# A nanobody meets a helix of a HicB-like antitoxin

Start with one leucine, partway along a helix, with alanines and charged residues around it. It marks the middle of our site on the target, a bacterial HicB-like antitoxin of toxin-antitoxin system domain-containing protein.

Here is the target: MRYLVIYEPSDDGFGAYVPDLPGCVAVGDTRAEVEQLIREAIALHVADMRASGQPVPPPTTQSELVELQEA

And here is our starting nanobody: QWQLVESGGGLVQAGGSLRLSCTASGFTLSNYVVGWYRQTAGNEREWVAFIYTTGGTQYADSVKGRFTISRDNAKNTVYLQMNSLKPEDTAVYYCAAGNVEDVDDSHWGQGTPVTVSS

In silico complex, binder last:
């Protein structure tokens, strides 16, 4: 299964969240660090949803880069 | 058998402290990201703290500065030190372990109840 991850820079680091998994977030100092941390956060949150008997939300969110033409 | 077992819950007065333990048997907990979740009487389930395989930690805003998660790999155990407890911390606390390399390789305990009286 493949979840979309959104990365957001901040003043001195990066954050990430997973739109299809509420509460699944990570923060860290660099993009590369946060890429690793969000993978662990996903694994943990899926484990917790299974523990509580809740269905794991499927990955449904998509993204696209839209090119704007400039003169 | 492969188990996670929580312990350390109980009744404590507001302002008090408890230390919860999450001990694995049958597998090596240091290979897993480990987290504490809690569920209140209203069936609200929220994450509390997690500790990554690298040792980094993350806390929910509601517990930051009061709770500390730690890992003792020699004892195959993760702890949650809960200080300055408030009545709103009353919940059943659950430990869960996830594996980034295999999402189906996950473990959880049955929970340990914590009651904070005013």
């Amino acid at each position: 299964m493949r979840y979309l991850v959104i990365y957001e820079p901040s003043d001195d680091g990066f954050g990430a969240y997973v739109p299809d998994l509420p509460g699944c977030v990570a923060v860290g100092d660099t993009r590369a660090e946060v890429e690793q941390l969000i993978r662990e956060a996903i694994a943990l949150h899926v484990a917790d949803m299974r523990a509580s008997g809740q269905p794991v939300p499927p990955p449904t969110t998509q993204s696209e880069l839209v090119e704007l033409q400039e003169a | 058998q492969w188990q996670l077992v929580e312990s350390g819950g109980g009744l404590v007065q507001a302002g008090g402290s408890l230390r919860l333990s999450c001990t694995a048997s049958g597998f090596t907990l240091s290979n897993y990201v480990v987290g504490w979740y809690r569920q209140t009487a209203g069936n609200e389930r929220e994450w509390v703290a997690f500790i990554y395989t690298t040792g980094g930690t993350q806390y929910a805003d509601s517990v930051k500065g009061r709770f500390t998660i730690s890992r003792d790999n020699a004892k195959n155990t993760v702890y949650l030190q809960m200080n300055s407890l408030k009545p709103e911390d009353t919940a059943v606390y659950y430990c869960a372990a996830g594996n980034v390399e295999d999402v189906d390789d996950s473990h959880w305990g049955q929970g340990t109840p914590v009651t904070v009286s005013s």

All the structures and binding effects you will meet come from a prediction model, and none is measured in a laboratory. Numbering runs sequentially along each chain, without an antibody scheme.

That leucine, target Leu44, lies against binder Val33 in CDR1, Tyr37 in the framework and Phe50 in CDR2. Toward one end of the helix, binder Thr53 hydrogen-bonds to Glu40. Toward the other, binder Arg45 and Asp104 form salt bridges with Asp48 and Arg50, respectively. Each variant is built on the best design so far, the current lead.

## 1. Positions 34, 35 and 106

Take valine 34 to methionine, glycine 35 to aspartate and serine 106 to phenylalanine, and their predicted consequence for binding: a large loss. Originally, the first two graze target Leu44 and Ser106 rests on Ala47. Now no reliable complex emerges, perhaps because of added bulk or a charge beside the leucine.

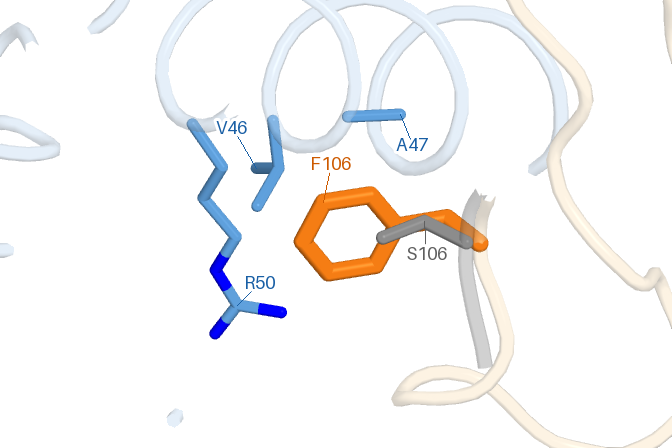
Serine 106 (gray) to phenylalanine (orange), overlaid on the earlier pose, with target Val46, Ala47 and Arg50 (blue). Each close-up shows one of several predicted models, with close polar atoms joined by dashes; the text counts only contacts that most of the models share.

## 2. Positions 53 and 98

Let's talk about threonine 53 to arginine and glycine 98 to valine. They badly hurt predicted binding, leaving the nanobody's placement uncertain. Arginine may forfeit threonine's hydrogen bonds to target Glu40, and valine may crowd the helix that glycine only brushes.

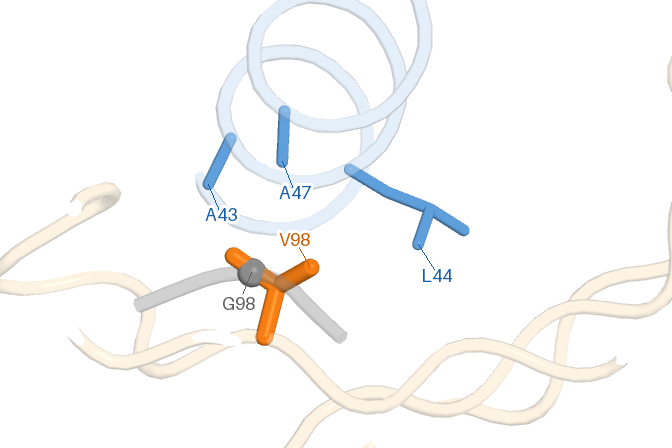
Glycine 98 to valine, with target Ala43, Leu44 and Ala47.

## 3. Positions 56 and 103

Against the current lead, the variant with glycine 56 to serine and valine 103 to leucine roughly ties on predicted affinity. Ser56 scarcely reaches the target. Residue 103 trades target Val46 for Ala43 and keeps its backbone hydrogen bond to Arg50. Neither substitution is retained.

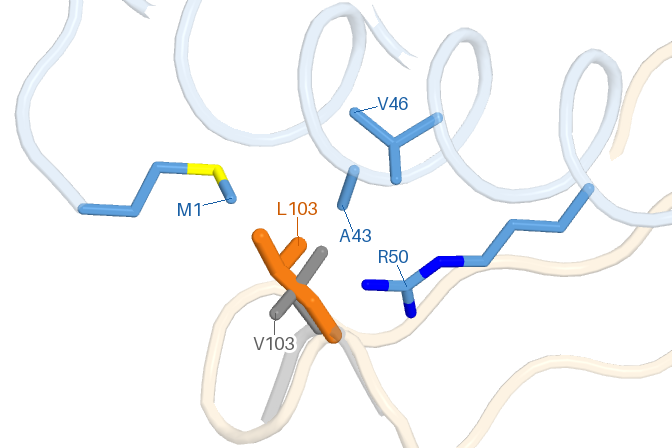
Valine 103 to leucine, with target Ala43, Val46 and Arg50.

## 4. Positions 52 and 58

The binder with tyrosine 52 to leucine and glutamine 58 to tyrosine is expected to bind far less avidly than the current lead. It finds no convincing orientation. Leucine may poorly replace the ring lying against target Leu37 and Glu40, though Gln58's contact with Ala26 is also at stake.

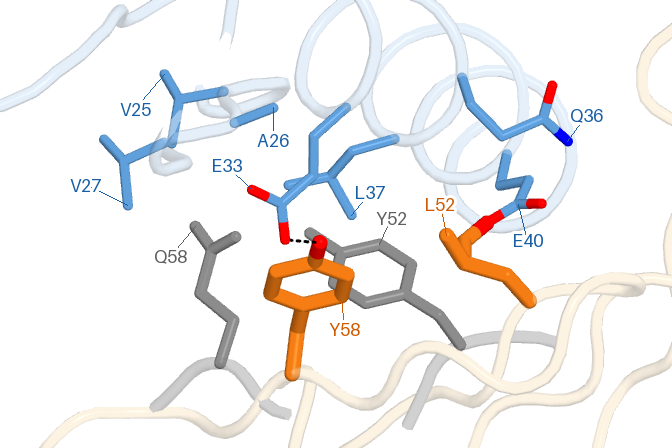
Tyrosine 52 to leucine and glutamine 58 to tyrosine, with target Ala26, Leu37 and Glu40.

## 5. Positions 54 and 100

Computed affinity following threonine 54 to asparagine and valine 100 to alanine turns out higher. Where threonine skims target Leu37, asparagine's amide hydrogen-bonds to Glu33. Ala100 keeps target Arg39 and adds Glu40, perhaps by sitting closer. Either could help, and both enter the current lead.

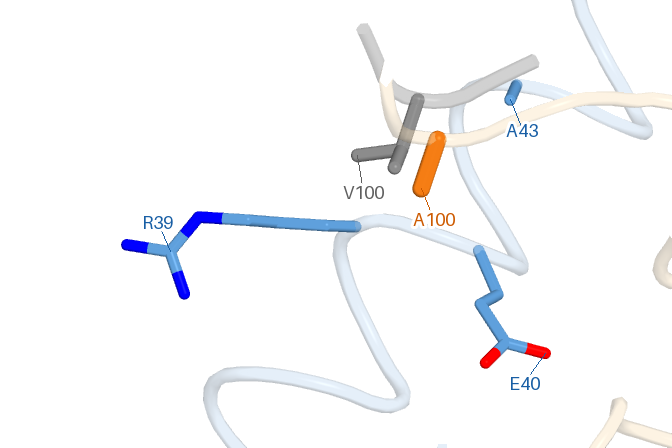
Valine 100 to alanine, with target Arg39, Glu40 and Ala43.

## 6. Positions 31 and 106

Take asparagine 31 to aspartate and serine 106 to alanine, and their predicted consequence for binding: a gain. The contacts don't explain it. Residue 31 has no lasting partner either way, residue 106 stays on target Ala47, and binder Phe50 loses Ala41. We carry both forward.

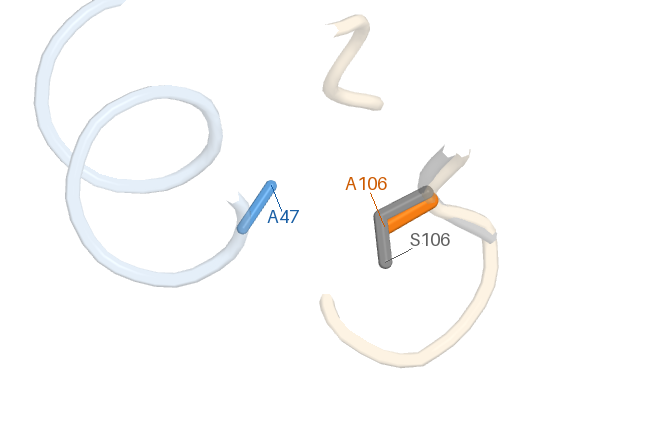
Serine 106 to alanine, with target Ala47.

## 7. Positions 58, 96 and 100

Let's talk about glutamine 58 to leucine, alanine 96 to tryptophan and alanine 100 to leucine. They sharply weaken modelled binding, and no dependable complex forms. In the current lead, Gln58 touches target Val25 and hydrogen-bonds to Val27's backbone, a bond leucine's side chain cannot make. The enlarged alanine positions may also crowd the helix.

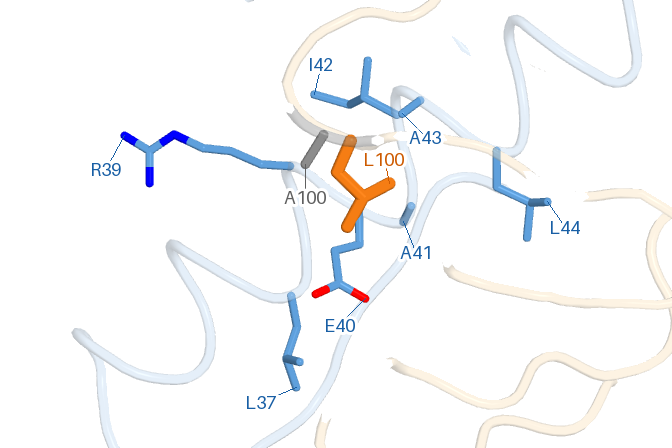
Alanine 100 to leucine, overlaid on the earlier pose, with target Arg39, Glu40 and Ala43.

## 8. Positions 34 and 106

Against the current lead, the variant with valine 34 to serine and alanine 106 to isoleucine loses heavily on predicted affinity. Residue 34 gives up a faint touch on target Leu44, while Ile106 still meets Ala47. That explains little; serine might instead disturb the nanobody's core.

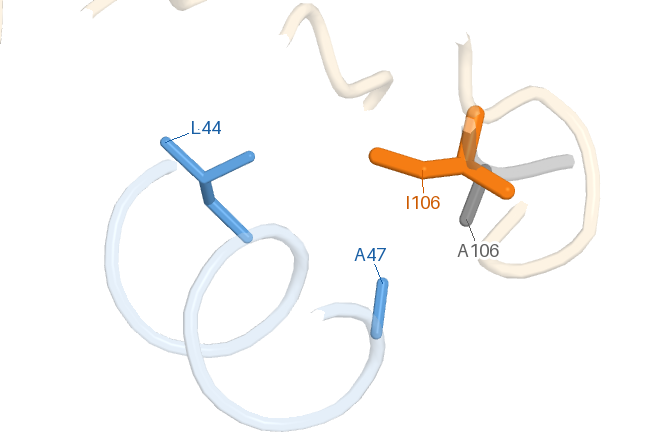
Alanine 106 to isoleucine, with target Leu44 and Ala47.

## 9. Positions 33, 35 and 50

The binder with valine 33 to isoleucine, glycine 35 to alanine and phenylalanine 50 to tyrosine is expected to bind less avidly. Ile33 adds target Ala41, Ala35 still grazes Leu44, and Tyr50 hydrogen-bonds to the Gly23 and Val25 backbones. But CDR3 loses its salt bridge and hydrogen bond to target Arg50, which may outweigh those additions.

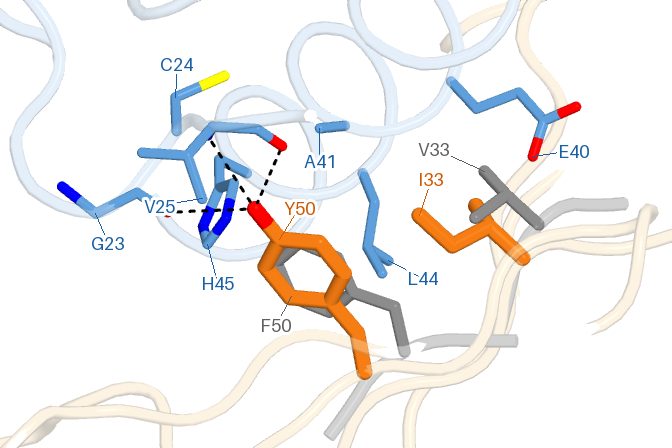
Phenylalanine 50 to tyrosine and valine 33 to isoleucine, with target Gly23, Val25, Ala41 and Leu44.

## 10. Positions 33, 50 and 97

Computed affinity following valine 33 to tyrosine, phenylalanine 50 to tryptophan and alanine 97 to tyrosine turns out far lower. All three original residues border target Leu44. Larger rings plausibly overfill that space, and the nanobody cannot be placed reliably.

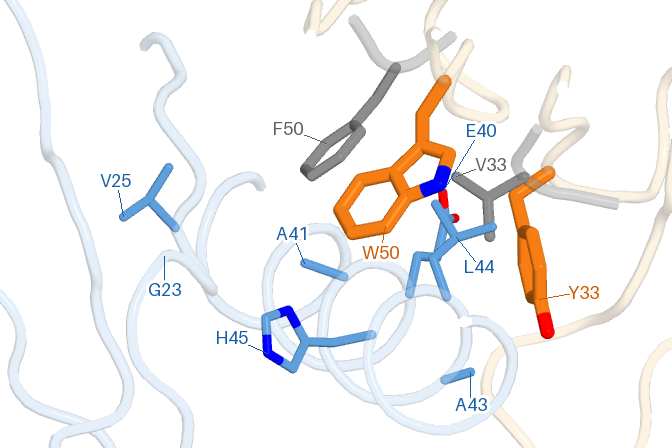
Phenylalanine 50 to tryptophan and valine 33 to tyrosine, with target Glu40, Leu44 and His45.

## 11. Positions 50 and 58

Take phenylalanine 50 to asparagine and glutamine 58 to tyrosine, and their predicted consequence for binding: a large loss. Phenylalanine covers target Leu44 and His45, whereas the small, polar asparagine hardly reaches Leu44. Tyr58 lies against target Val25 and Val27 but lacks glutamine's hydrogen bond.

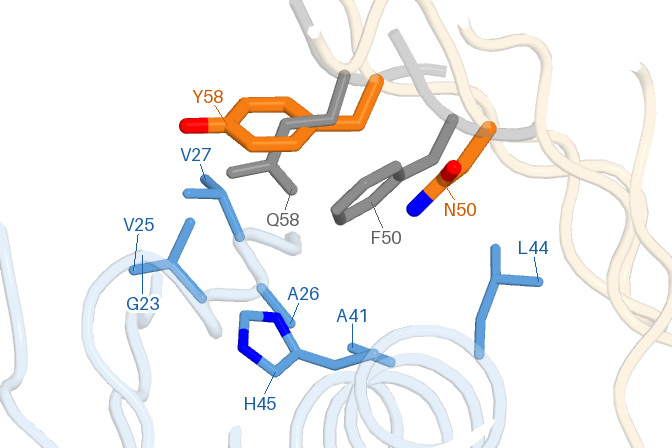
Glutamine 58 to tyrosine and phenylalanine 50 to asparagine, with target Val25, Val27 and Leu44.

## 12. Positions 31, 58 and 98

Let's talk about aspartate 31 to asparagine, glutamine 58 to asparagine and glycine 98 to alanine. They hurt predicted binding. Residue 31 remains out of contact, and Ala98 settles against target Ala43 and Leu44. Asn58, perhaps too short, loses the bond to target Val27, while binder Val103 loses its bond to Arg50.

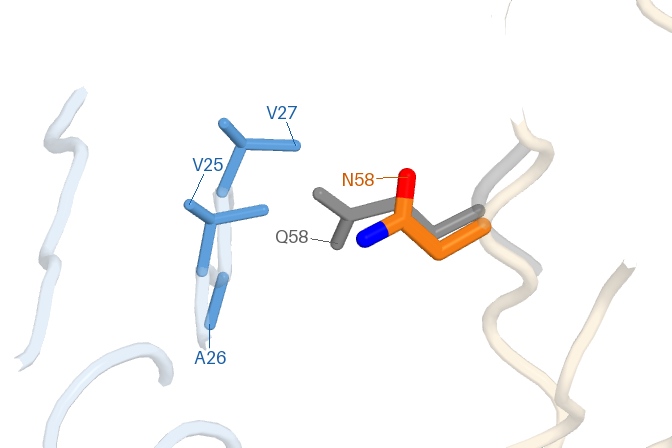
Glutamine 58 to asparagine, with target Val25, Ala26 and Val27.

## 13. Positions 33, 50 and 53

Against the current lead, the variant with valine 33 to lysine, phenylalanine 50 to tyrosine and threonine 53 to lysine loses heavily on modelled affinity. No trustworthy arrangement appears. Although target Glu40 is acidic, long lysines may fit poorly where compact Val33 and Thr53 meet it.

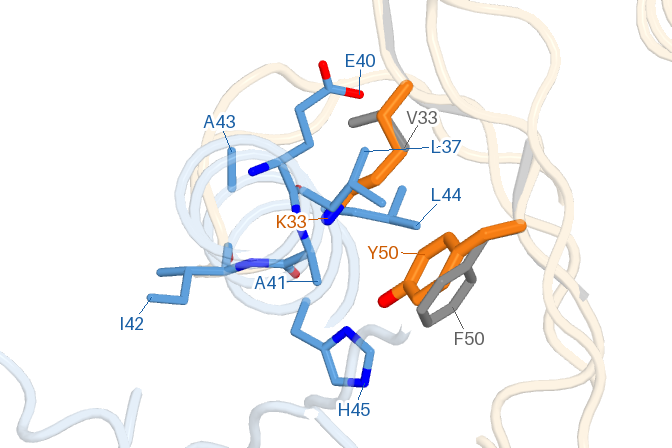
Phenylalanine 50 to tyrosine and valine 33 to lysine, overlaid on the earlier pose, with target Glu40 and Leu44.

## 14. Positions 50 and 98

The binder with phenylalanine 50 to tryptophan and glycine 98 to serine is expected to bind far less avidly. Ser98 gains a hydrogen bond to target Ala43's backbone. However, Trp50 trades His45 for Ala41, and binder Tyr37 loses its bond to His45, so the larger ring may shift the fit.

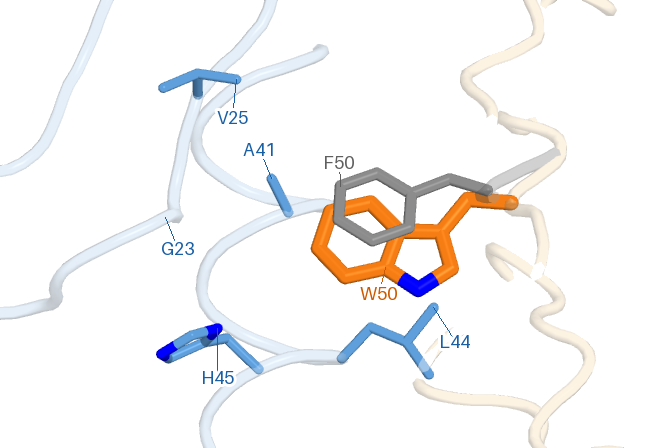
Phenylalanine 50 to tryptophan, with target Ala41, Leu44 and His45.

## 15. Positions 33 and 58

Computed affinity following valine 33 to alanine and glutamine 58 to alanine turns out lower. Ala33 still meets target Glu40 and Leu44, with less hydrophobic surface to offer. Ala58 lets go of the target strand altogether. Either truncation could be responsible.

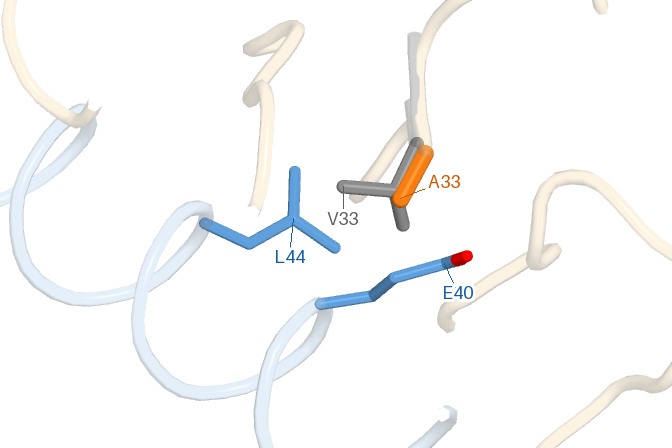
Valine 33 to alanine, with target Glu40 and Leu44.

## 16. Positions 96 and 103

Take alanine 96 to valine and valine 103 to aspartate, and their predicted consequence for binding: essentially no difference. Val96 reaches beyond alanine's light touch to press on target Leu44, Ala47 and Asp48. Asp103 exchanges contact with target Val46 for a salt bridge to Arg50. The current lead stands.

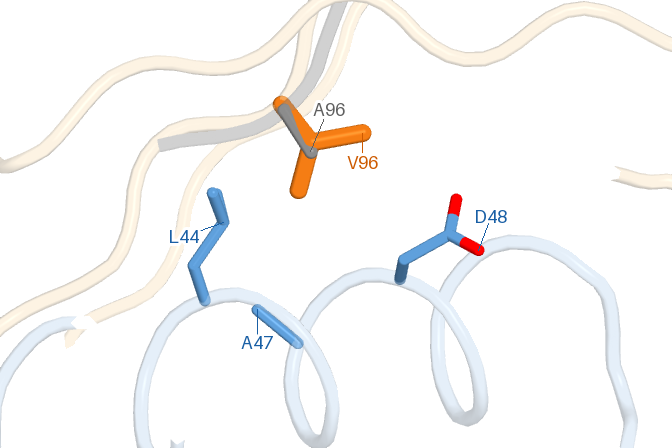
Alanine 96 to valine, with target Leu44, Ala47 and Asp48.

## 17. Positions 52, 53 and 103

Let's talk about tyrosine 52 to glutamate, threonine 53 to histidine and valine 103 to glutamate. They severely hurt predicted binding, leaving no credible complex. Glu52 may repel target Glu40, which both Tyr52 and Thr53 hold in the current lead. The effect of Glu103, near target Arg50, cannot be separated.

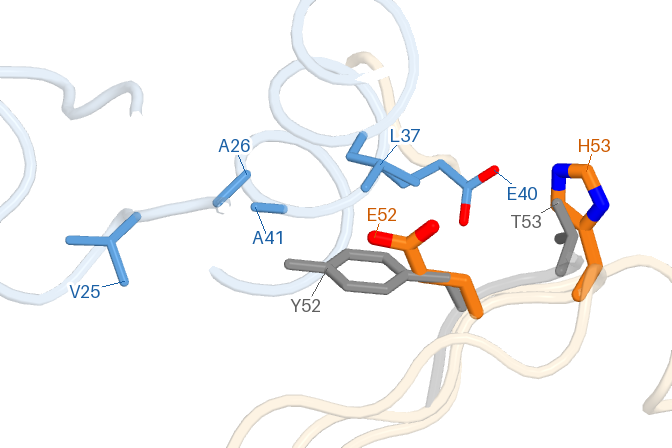
Tyrosine 52 to glutamate and threonine 53 to histidine, with target Val25, Leu37 and Glu40.

## 18. Positions 33 and 98

Against the current lead, the variant with valine 33 to proline and glycine 98 to proline loses heavily on predicted affinity. Both prolines contact the target helix, but binder Tyr37 loses its packing against Leu44 and its bond to His45. Proline's rigid backbone may distort the binding surface.

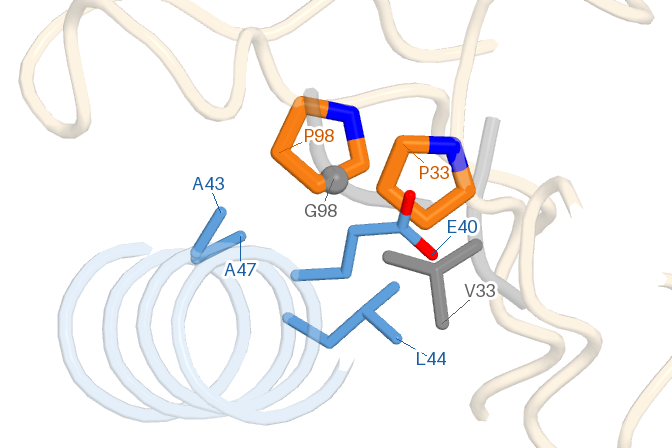
Valine 33 to proline and glycine 98 to proline, with target Glu40, Ala43, Leu44 and Ala47.

## 19. Positions 50, 98 and 103

The binder with phenylalanine 50 to arginine, glycine 98 to alanine and valine 103 to leucine is expected to bind more avidly. Binder Arg50, long and polar-tipped, gives up target His45, lies against Ala41 and Leu44, and hydrogen-bonds to Val25's backbone. Ala98 and Leu103 both meet target Ala43. Each appears earlier without a gain, which points toward arginine without isolating it. We keep all three.

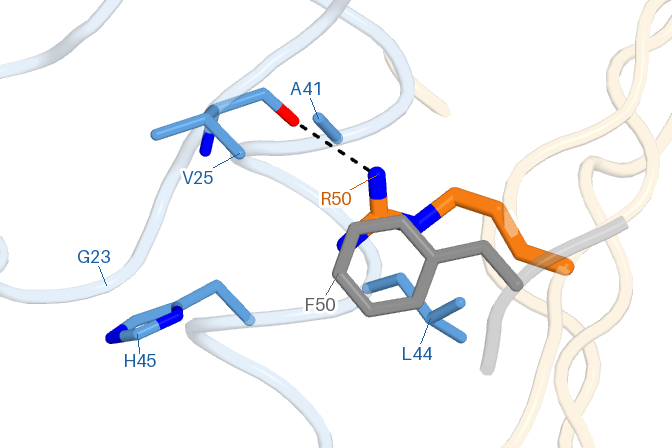
Phenylalanine 50 to arginine, with target Val25, Ala41 and Leu44.

## What this target wants

Variant 19 is our best design, predicted to bind far better than the start. It carries Asp31, Arg50, Asn54, Ala98, Ala100, Leu103 and Ala106.

Its sequence is: QWQLVESGGGLVQAGGSLRLSCTASGFTLSDYVVGWYRQTAGNEREWVARIYTNGGTQYADSVKGRFTISRDNAKNTVYLQMNSLKPEDTAVYYCAAANAEDLDDAHWGQGTPVTVSS

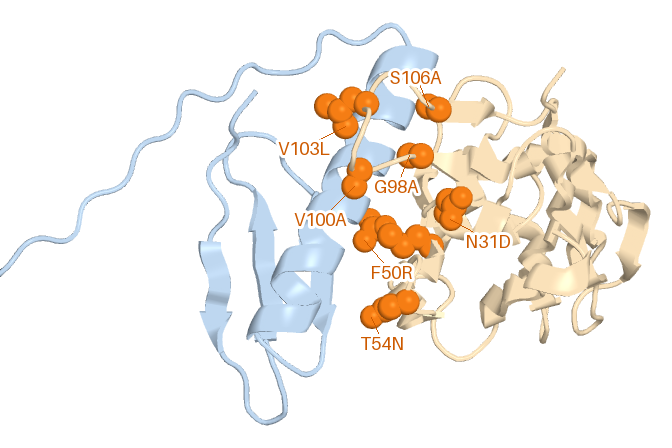
The final complex, with the target pale blue, the binder pale orange and side chains changed from the start as orange spheres.

Because substitutions come in groups, single-position lessons are inferences. The predictions favor a close fit around target Leu44, built from compact Val33, aromatic Tyr37 and an arginine at binder position 50 that also reaches the neighboring strand. Along the helix, they favor small alanines at binder positions 98, 100 and 106.

Around that center, they favor Tyr52's ring and Thr53's hydrogen bonds at target Glu40, Asn54's amide near Glu33, Gln58 reaching the strand backbone, and acidic Asp104 opposite target Arg50. Binder position 103 appears more tolerant, perhaps because it bonds through its backbone.

They disfavor designs that crowd the helix with larger rings, put proline at binder positions 33 and 98, or replace Val33, Tyr52, Thr53 or Gln58 in any of the ways tried here.